The target was an HTH merR-type domain-containing protein from Lactobacillaceae.

Target sequence: MAYSIGQVAEKTGLSSYTLRYYDKEGLMPFVHRGNGGRREFTENDMDFVDLISCLKETGMSLKEIRDFVKYVNGRQYYFGRTISYV

Starting nanobody, numbered sequentially along the chain: QVKLEESGGGLVQAGGSLRLSCAASGRLEEYMGMGWFRQTPGKERELVAAIVLVVDITHYADSVKGRFTISRDNAKSTVYLQMNSLKPEDTAVYYCAARRRLSLRLYWGPGTQVTVSS

Folding the sequences together gives this model.
Amino acid sequence: MAYSIGQVAEKTGLSSYTLRYYDKEGLMPFVHRGNGGRREFTENDMDFVDLISCLKETGMSLKEIRDFVKYVNGRQYYFGRTISYV
Amino acid sequence: QVKLEESGGGLVQAGGSLRLSCAASGRLEEYMGMGWFRQTPGKERELVAAIVLVVDITHYADSVKGRFTISRDNAKSTVYLQMNSLKPEDTAVYYCAARRRLSLRLYWGPGTQVTVSS
């Protein structure tokens, strides 16, 4: 149940360039590298990437998005489950 | 096929309030985010307020923070913009916009005029 970066690009509509940029800027700390060092995205990771792109579209800065990702990644706040308004 | 329909626009005096509604086709759970943009003649559309529906995170333009509130009603498949303490500079056509999950395409409503007289 792992997707390559190219498959995530296909499913989200983002370019692979954009996804690598997100990774370089620390917006995807949750993504593992599997055997061979390739990024492996779960379905939850793909939904989270889609969320990040939406936050970017609303005008959140990279810093704000990083802070959000760091906050929820460690606290089991995914896709509205028990997340309060921020 | 996404259809958005705004309502609640009109003429109001400065200091007054209006509530805009955007009814969306289907269920709100189908959307990643929705928001309100506004446009005055000769200018580009600007973001006013947005809600990322899957996580209920809201974002506001600096010019409207503290005065405008975006909210949702899942049962009515509707997103609202409560506009308080209105100023003449809030005069614009207000557009609802929506984005589906796993898609970058934005869908737009036809817009509703808000006019704030001094």
């Amino acid at each position: 149940m792992a997707y390559s970066i190219g498959q995530v690009a296909e499913k989200t509509g983002l370019s692979s360039y954009t996804l690598r940029y997100y990774d370089k800027e620390g917006l995807m700390p949750f993504v593992h590298r599997g055997n061979g060092g390739r990024r492996e995205f779960t379905e939850n990771d793909m939904d989270f990437v889609d969320l990040i792109s939406c936050l970017k579209e609303t005008g959140m800065s990279l810093k704000e998005i990083r802070d959000f990702v760091k906050y929820v990644n460690g606290r089991q706040y995914y896709f509205g489950r028990t997340i309060s308004y921020v | 096929q996404v259809k958005l329909e705004e309502s609640g626009g009109g003429l109001v005096q400065a200091g007054g309030s209006l509530r805009l509604s955007c009814a969306a086709s289907g269920r709100l759970e189908e959307y990643m985010g929705m928001g309100w943009f506004r446009q005055t003649p000769g200018k580009e559309r600007e973001l006013v307020a947005a809600i990322v529906l899957v996580v209920d995170i809201t974002h506001y333009a600096d010019s409207v923070k503290g005065r405008f509130t975006i909210s949702r009603d899942n049962a009515k498949s509707t997103v609202y913009l409560q506009m308080n303490s209105l100023k003449p500079e809030d005069t614009a056509v207000y557009y609802c916009a929506a984005r589906r999950r796993l898609s970058l395409r934005l869908y737009w409503g036809p817009g509703t005029q808000v006019t704030v007289s001094s």

All structures and effects on binding described here were computational predictions rather than measurements.

The first trial introduced Leu104→Val into the binder's CDR3, where the leucine lay against target loop residues Gly13 and Leu14. The model suggested that the mutation left recognition of the target essentially unchanged, and it was not adopted. Valine reached the same two residues, so a shorter aliphatic side chain apparently sufficed.

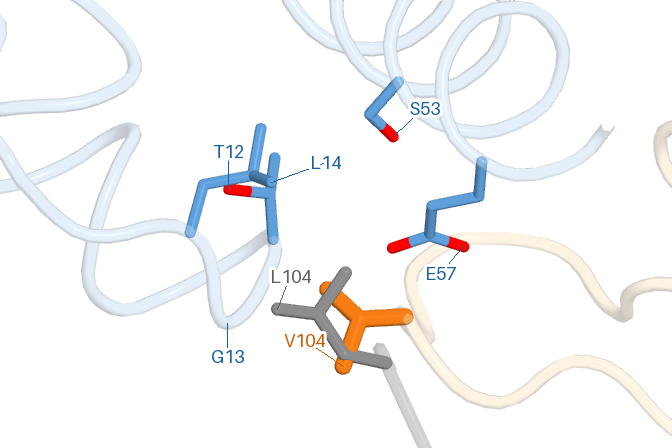
Leu104→Val near target Gly13 and Leu14, with the old side chain in gray, the new one in orange and target residues in blue. The close-ups each come from a single predicted structure, whose polar contacts are dashed; only those that persist from model to model count as bonds in the text.

The second trial tested Val54→Leu/Arg99→Tyr/Ser103→Tyr. In CDR2, Val54 had touched target Phe79. In CDR3, Ser103 had only grazed the target, whereas Arg99 had formed salt bridges with its Asp50 and Glu57, hydrogen-bonded to Ser53 and the Asp50 backbone, and rested against Cys54. The variant's predicted affinity fell below that of the parent sequence, the best design up to that point, which was retained. No reliable binding pose emerged. Loss of the arginine's charge pairing was a plausible cause, although the three mutations were not separated.

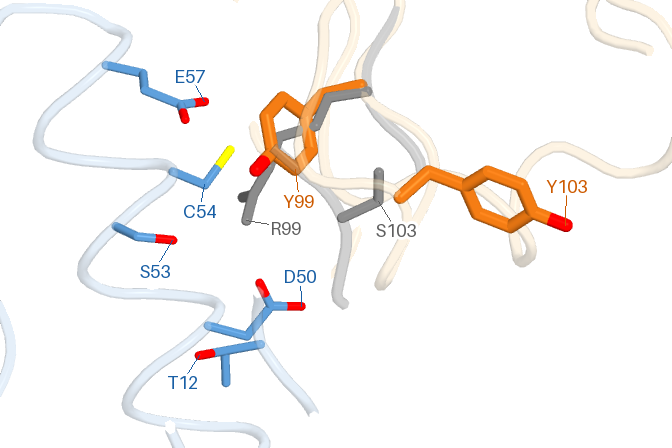
Arg99→Tyr/Ser103→Tyr superimposed on the parent pose, beside target Thr12, Asp50, Ser53 and Glu57.

The third trial combined Gly33→Glu/Leu102→Glu. Gly33, in CDR1, had made marginal contact with target Cys54, while Leu102, in CDR3, had touched target Thr12 and Asp50 and hydrogen-bonded to the latter through its backbone. According to the prediction, the variant bound worse than the parent sequence, and it was discarded. It could not be placed with confidence, possibly because the added carboxylates were repelled by the target's acidic helix.

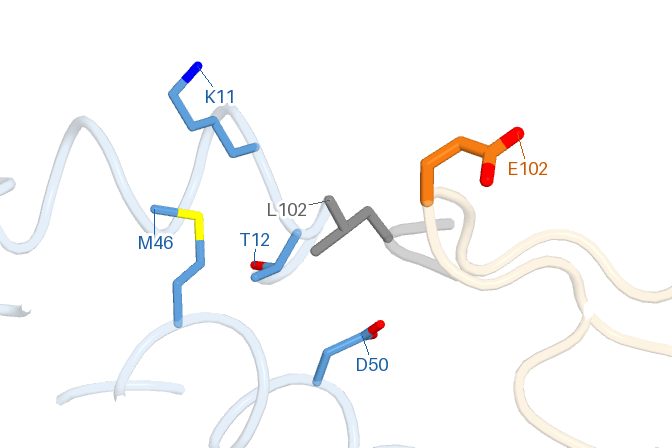
Leu102→Glu superimposed on the parent pose, near target Thr12, Met46 and Asp50.

In the fourth trial, the mutations were Met32→Gln/His59→Gln. Met32, in CDR1, had lain across target Asp50, Leu51 and Cys54, and His59, in CDR2, had contacted target Thr58 and hydrogen-bonded to its backbone. The computed effect on affinity was beneficial, and the variant became the parent sequence. Gln32 hydrogen-bonded to Asp50 while still touching Leu51 and Cys54, and Gln59 stayed against Thr58 without the hydrogen bond. Binder Val54 also gained contact with target Leu51, while binder Val55 lost target Phe79. Glutamine at position 32 may have suited this partly polar surface by offering an amide at roughly methionine's reach, but either mutation could have contributed.

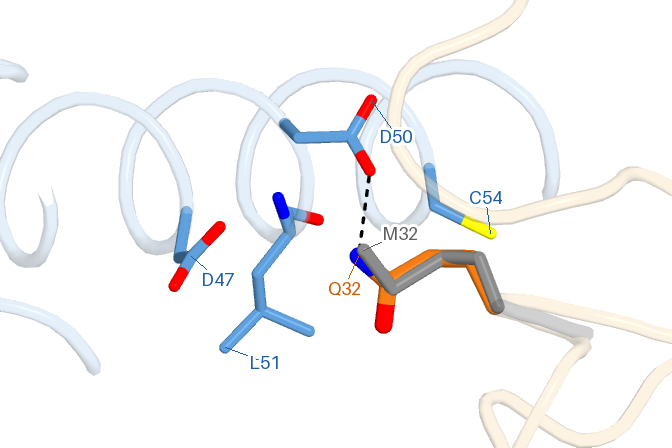
Met32→Gln beside target Asp47, Asp50, Leu51 and Cys54.

The fifth trial introduced Val54→Arg/Arg99→Ile/Leu102→Lys. Val54 had rested on target Leu51, Arg99 had engaged target Asp50, Ser53, Cys54 and Glu57, and Leu102 had contacted Asp50. The combination was judged a large loss for predicted binding and was rejected. No dependable pose was obtained. Placing a charge against a leucine and removing the salt bridges of Arg99 could each have been costly, which left the lysine's own effect unknown.

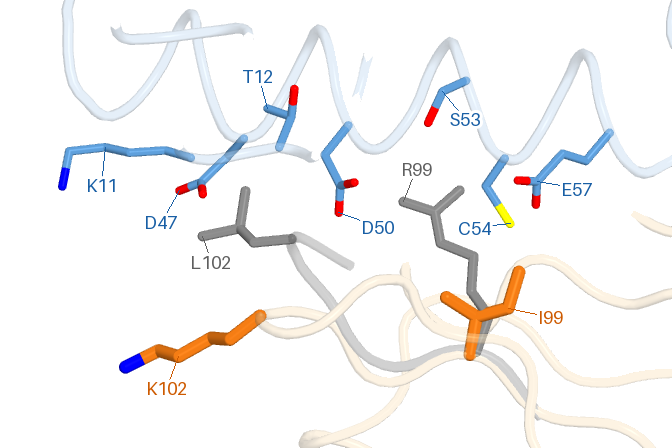
Arg99→Ile/Leu102→Lys overlaid on the parent pose, near target Asp47, Asp50, Ser53 and Glu57.

The sixth trial examined Gln32→Leu/Val54→Ile. Both original residues had touched target Leu51, and Gln32 had also contacted target Cys54 and hydrogen-bonded to Asp50. Modelling suggested that the pair severely hindered recognition, so the parent sequence was kept. The variant's position on the target was uncertain. Leucine could not supply the hydrogen bond, but neither had the original methionine, so a poor fit of the branched replacements may also have mattered.

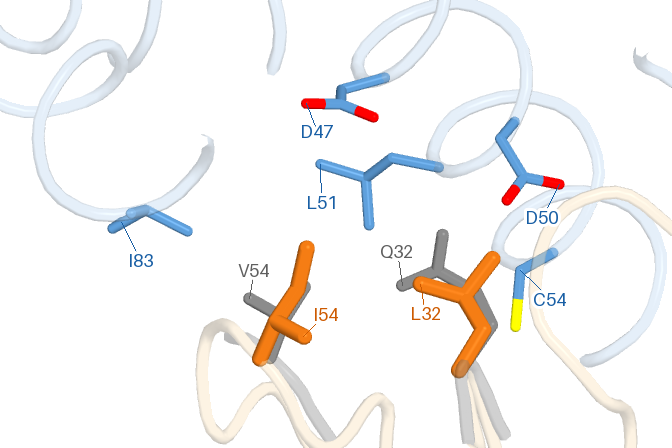
Gln32→Leu/Val54→Ile with target Asp50, Leu51, Cys54 and Ile83.

The seventh trial made the single mutation Ala50→Gly in CDR2, where the alanine's methyl group had sat against target Thr58. Predicted affinity sank far below that of the parent sequence, and alanine was retained. Glycine made no consistent contact with the target. The methyl group probably filled a small but important space, although glycine's flexibility could also have loosened the neighbouring binder backbone.

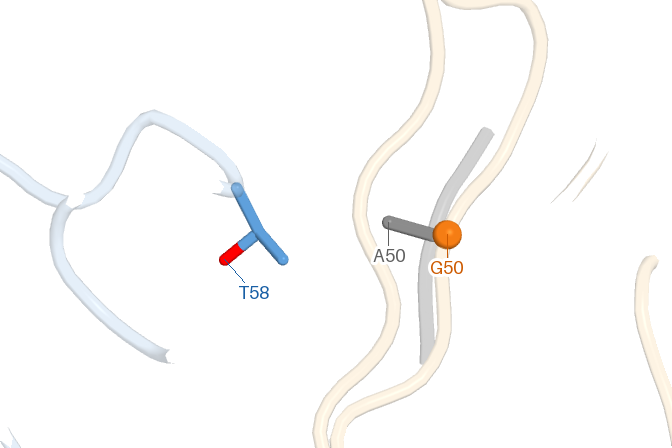
Ala50→Gly opposite target Thr58.

The eighth trial tested Gln32→Phe/Gly33→Asn/Arg101→Lys. Gln32 had engaged target Asp50, Leu51 and Cys54, Gly33 had skimmed Cys54, and Arg101, in CDR3, had formed a salt bridge with target Asp47. The variant was predicted to bind far worse than the parent sequence and was set aside. No trustworthy complex was available to explain this. A rigid aromatic ring may have been a poor substitute for the hydrogen-bonding glutamine, but the other mutations could not be excluded.

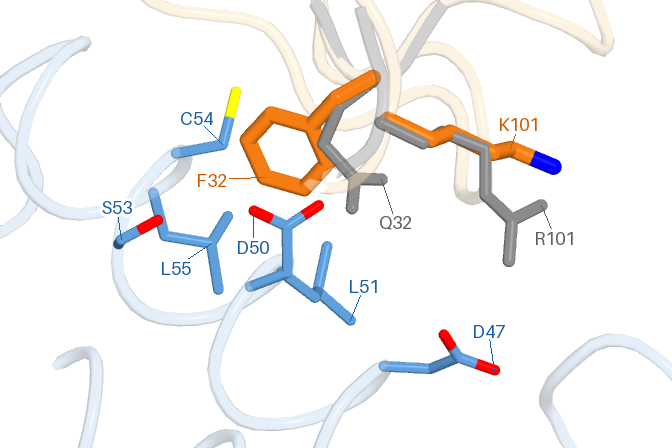
Gln32→Phe/Arg101→Lys superimposed on the parent pose, near target Asp47, Asp50, Leu51 and Cys54.

The ninth trial introduced Leu102→Arg alone. The leucine had lain against target Asp50 and hydrogen-bonded to it through the backbone. The expected effect on affinity was favorable, and the mutation was carried forward. Arg102 preserved the backbone bond, formed salt bridges with target Glu43 and Asp47, and leaned against Met46. Its long, positively charged side chain probably succeeded by reaching two carboxylates one helical turn apart, an interaction unavailable to leucine.

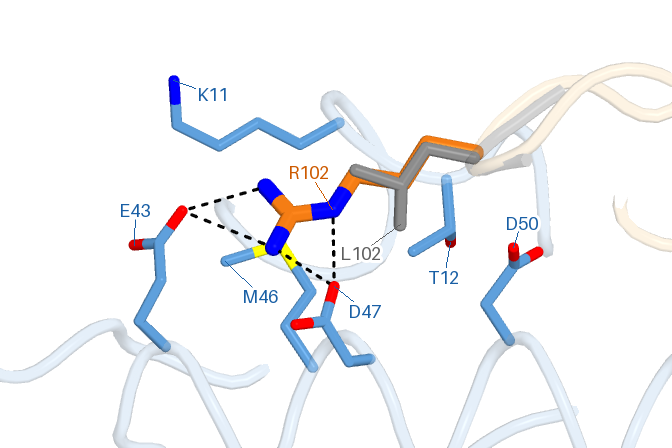
Leu102→Arg among target Glu43, Met46, Asp47 and Asp50.

The tenth trial combined Ile57→Pro/Arg99→Tyr/Leu104→Tyr. Ile57, in CDR2, had nestled against target Leu55, Met60 and Phe68, Arg99 had bonded to target Asp50 and Ser53, and Leu104 had covered target Gly13 and Leu14. The set counted as a major setback for modelled binding and was dropped. Pro57 no longer reached Leu55. Tyr99 hydrogen-bonded to Asp50 and Ser53 and lay along the helix, but lacked a salt bridge, while Tyr104 shifted to target Thr12, Val49, Asp50 and Ser53. Although CDR3 gained other contacts, binder Gln32 and Val55 lost target Leu51, and binder Val52 lost target Cys54. The added aromatic surface apparently could not compensate for the lost charge pairing and hydrophobic fit.

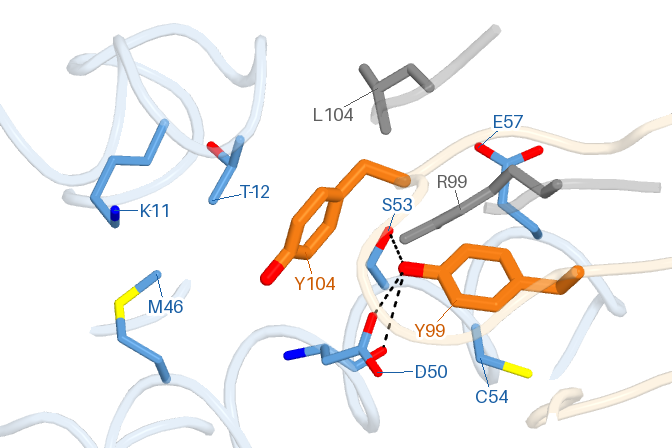
Arg99→Tyr/Leu104→Tyr beside target Thr12, Asp50, Ser53, Cys54 and Glu57.

In the eleventh trial, Gln32→Ser/Arg102→Gly shortened two residues that had hydrogen-bonded to target Asp50, the arginine also pairing with target Glu43 and Asp47. The model indicated that recognition was greatly impaired, and the parent sequence stood. No well-defined pose was found. Glycine could not form the salt bridges, and serine was probably too short to reproduce the glutamine's contacts.

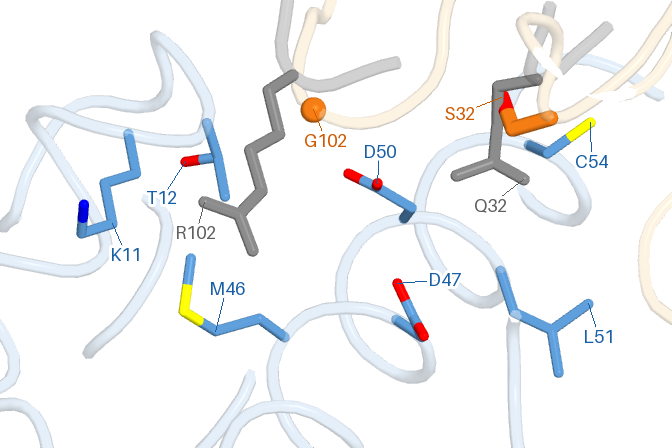
Gln32→Ser/Arg102→Gly with target Met46, Asp47, Asp50, Leu51 and Cys54.

The twelfth trial examined Gly33→Tyr/Arg101→Lys. Gly33 had scarcely touched target Cys54, and Arg101 by this stage only brushed target Asp50. Predicted affinity stayed about level with that of the parent sequence, which was kept. Tyr33 lay against target Cys54, Glu57 and Thr58 and hydrogen-bonded to Glu57, while Lys101 remained peripheral. Position 33 thus appeared to have room for a large side chain, although any gain may have been offset as binder Gln32 lost contact with target Leu51.

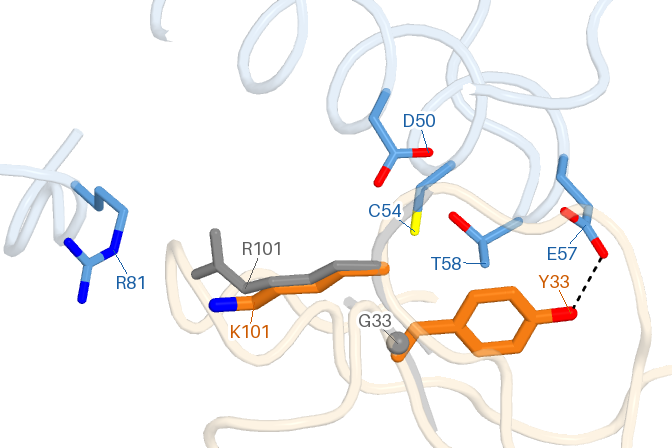
Gly33→Tyr/Arg101→Lys near target Asp50, Cys54, Glu57 and Thr58.

The thirteenth trial introduced Arg101→Lys/Ser103→Asn/Leu106→Arg in CDR3. Arg101 had grazed target Asp50, Ser103 had grazed both Thr12 and Asp50, and Leu106 had made no persistent target contact. According to the prediction, the variant bound better than the parent sequence, and all three mutations were adopted. Lys101 and Asn103 remained marginal, but Arg106 formed a salt bridge with target Glu57, and binder Arg102 gained a hydrogen bond to the backbone of target Glu43. The new charge pair was the likeliest explanation, although it was not tested alone.

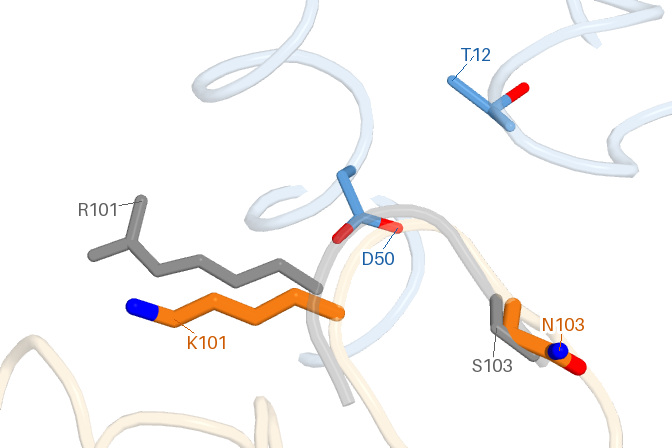
Arg101→Lys/Ser103→Asn beside target Thr12 and Asp50.

The fourteenth trial tested Gln59→Leu/Asn103→Val. Gln59 had rested against target Thr58, and Asn103 had lightly touched target Thr12 and Asp50. The computed effect on affinity was strongly detrimental, and neither mutation was kept. The binder could not be positioned reliably, and the modest contacts of the two polar residues did not explain so large a decline.

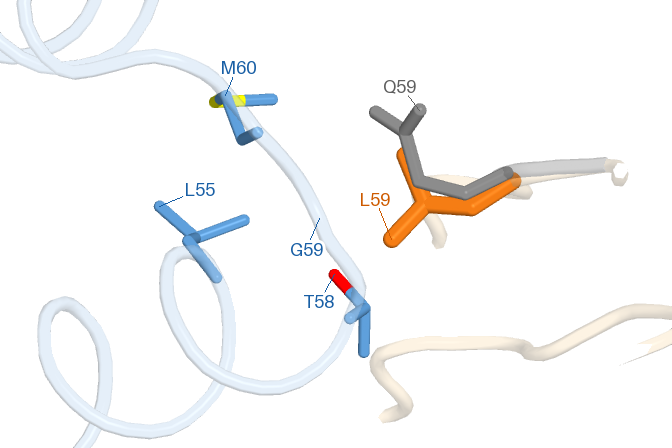
Gln59→Leu overlaid on the parent pose, near target Leu55, Thr58, Gly59 and Met60.

The fifteenth trial combined Ile57→Leu/Arg99→Tyr/Leu104→Ile. Ile57 had contacted target Leu55, Met60 and Phe68, Leu104 had touched target Gly13 and Leu14, and Arg99 had paired with target Asp50 and Glu57 while hydrogen-bonding to Ser53. The variant was judged a much poorer predicted binder than the parent sequence and was rejected. It yielded no credible pose. Because the other two mutations merely exchanged isomers, loss of the arginine's charge was the leading suspect, though altered branching might have contributed.

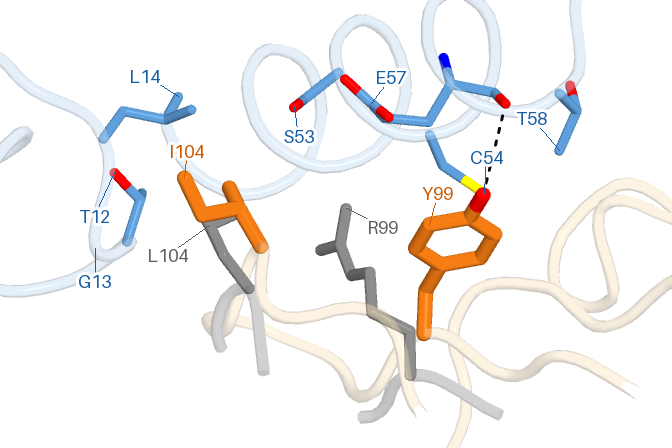
Arg99→Tyr/Leu104→Ile superimposed on the parent pose, with target Gly13, Leu14, Ser53 and Glu57.

The sixteenth trial reversed a charge with Arg102→Glu. The arginine had formed salt bridges with target Glu43 and Asp47 and had also contacted Met46 and Asp50. The model suggested that the mutation sharply weakened recognition, and arginine was retained. No convincing pose remained, probably because glutamate faced repulsion from the same carboxylates that had attracted arginine.

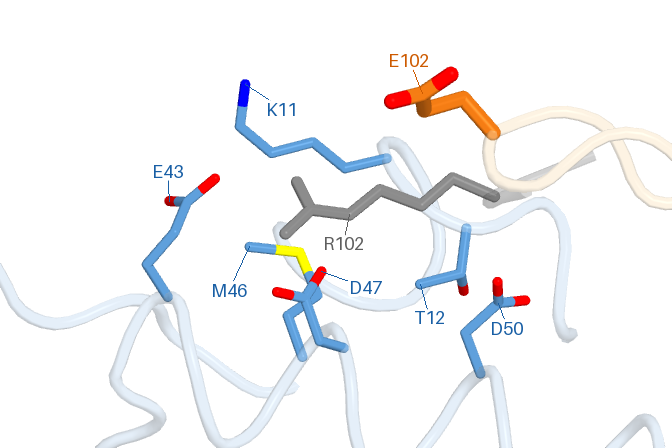
Arg102→Glu overlaid on the parent pose, among target Glu43, Met46, Asp47 and Asp50.

The best design overall came from the thirteenth trial and carried Met32→Gln/His59→Gln/Arg101→Lys/Leu102→Arg/Ser103→Asn/Leu106→Arg. It was predicted to bind far better than the starting nanobody, and its interface was modelled with moderate confidence.

Final sequence: QVKLEESGGGLVQAGGSLRLSCAASGRLEEYQGMGWFRQTPGKERELVAAIVLVVDITQYADSVKGRFTISRDNAKSTVYLQMNSLKPEDTAVYYCAARRKRNLRRYWGPGTQVTVSS

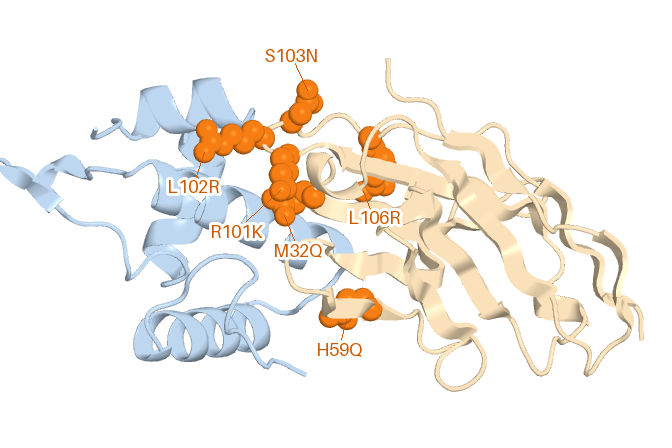
The final complex, with the target in pale blue, the binder in pale orange and side chains differing from the start as orange spheres.

Taken together, the predictions favored a positively charged CDR3 facing the target's acidic helix: Arg102 against Glu43 and Asp47, Arg99 against Asp50, Ser53 and Glu57, and Arg106 against Glu57. The evidence was most direct at binder position 102, where single mutations supported arginine and disfavored glutamate. Every variant lacking Arg99 also fared worse, although each carried other mutations. Beside this charged region, the favored binder presented aliphatic CDR2 side chains, Val52, Val54, Val55 and Ile57, to the hydrophobic patch formed by target Leu51, Cys54, Leu55, Met60 and Phe68. Binder Gln32 spanned the two regions, with its amide bonded to target Asp50, while binder Ala50 and the polar Gln59 met target Thr58.

The predictions tolerated valine at binder position 104, and tyrosine at 33 together with lysine at 101, but additional contacts did not by themselves improve a design. They argued against acidic residues opposite the helix and against removing the methyl group of binder Ala50. Less directly, they also discouraged replacing Arg99, exchanging Gln32 for leucine, phenylalanine or serine, altering Val54 or Ile57, and making positions 59 and 103 hydrophobic together.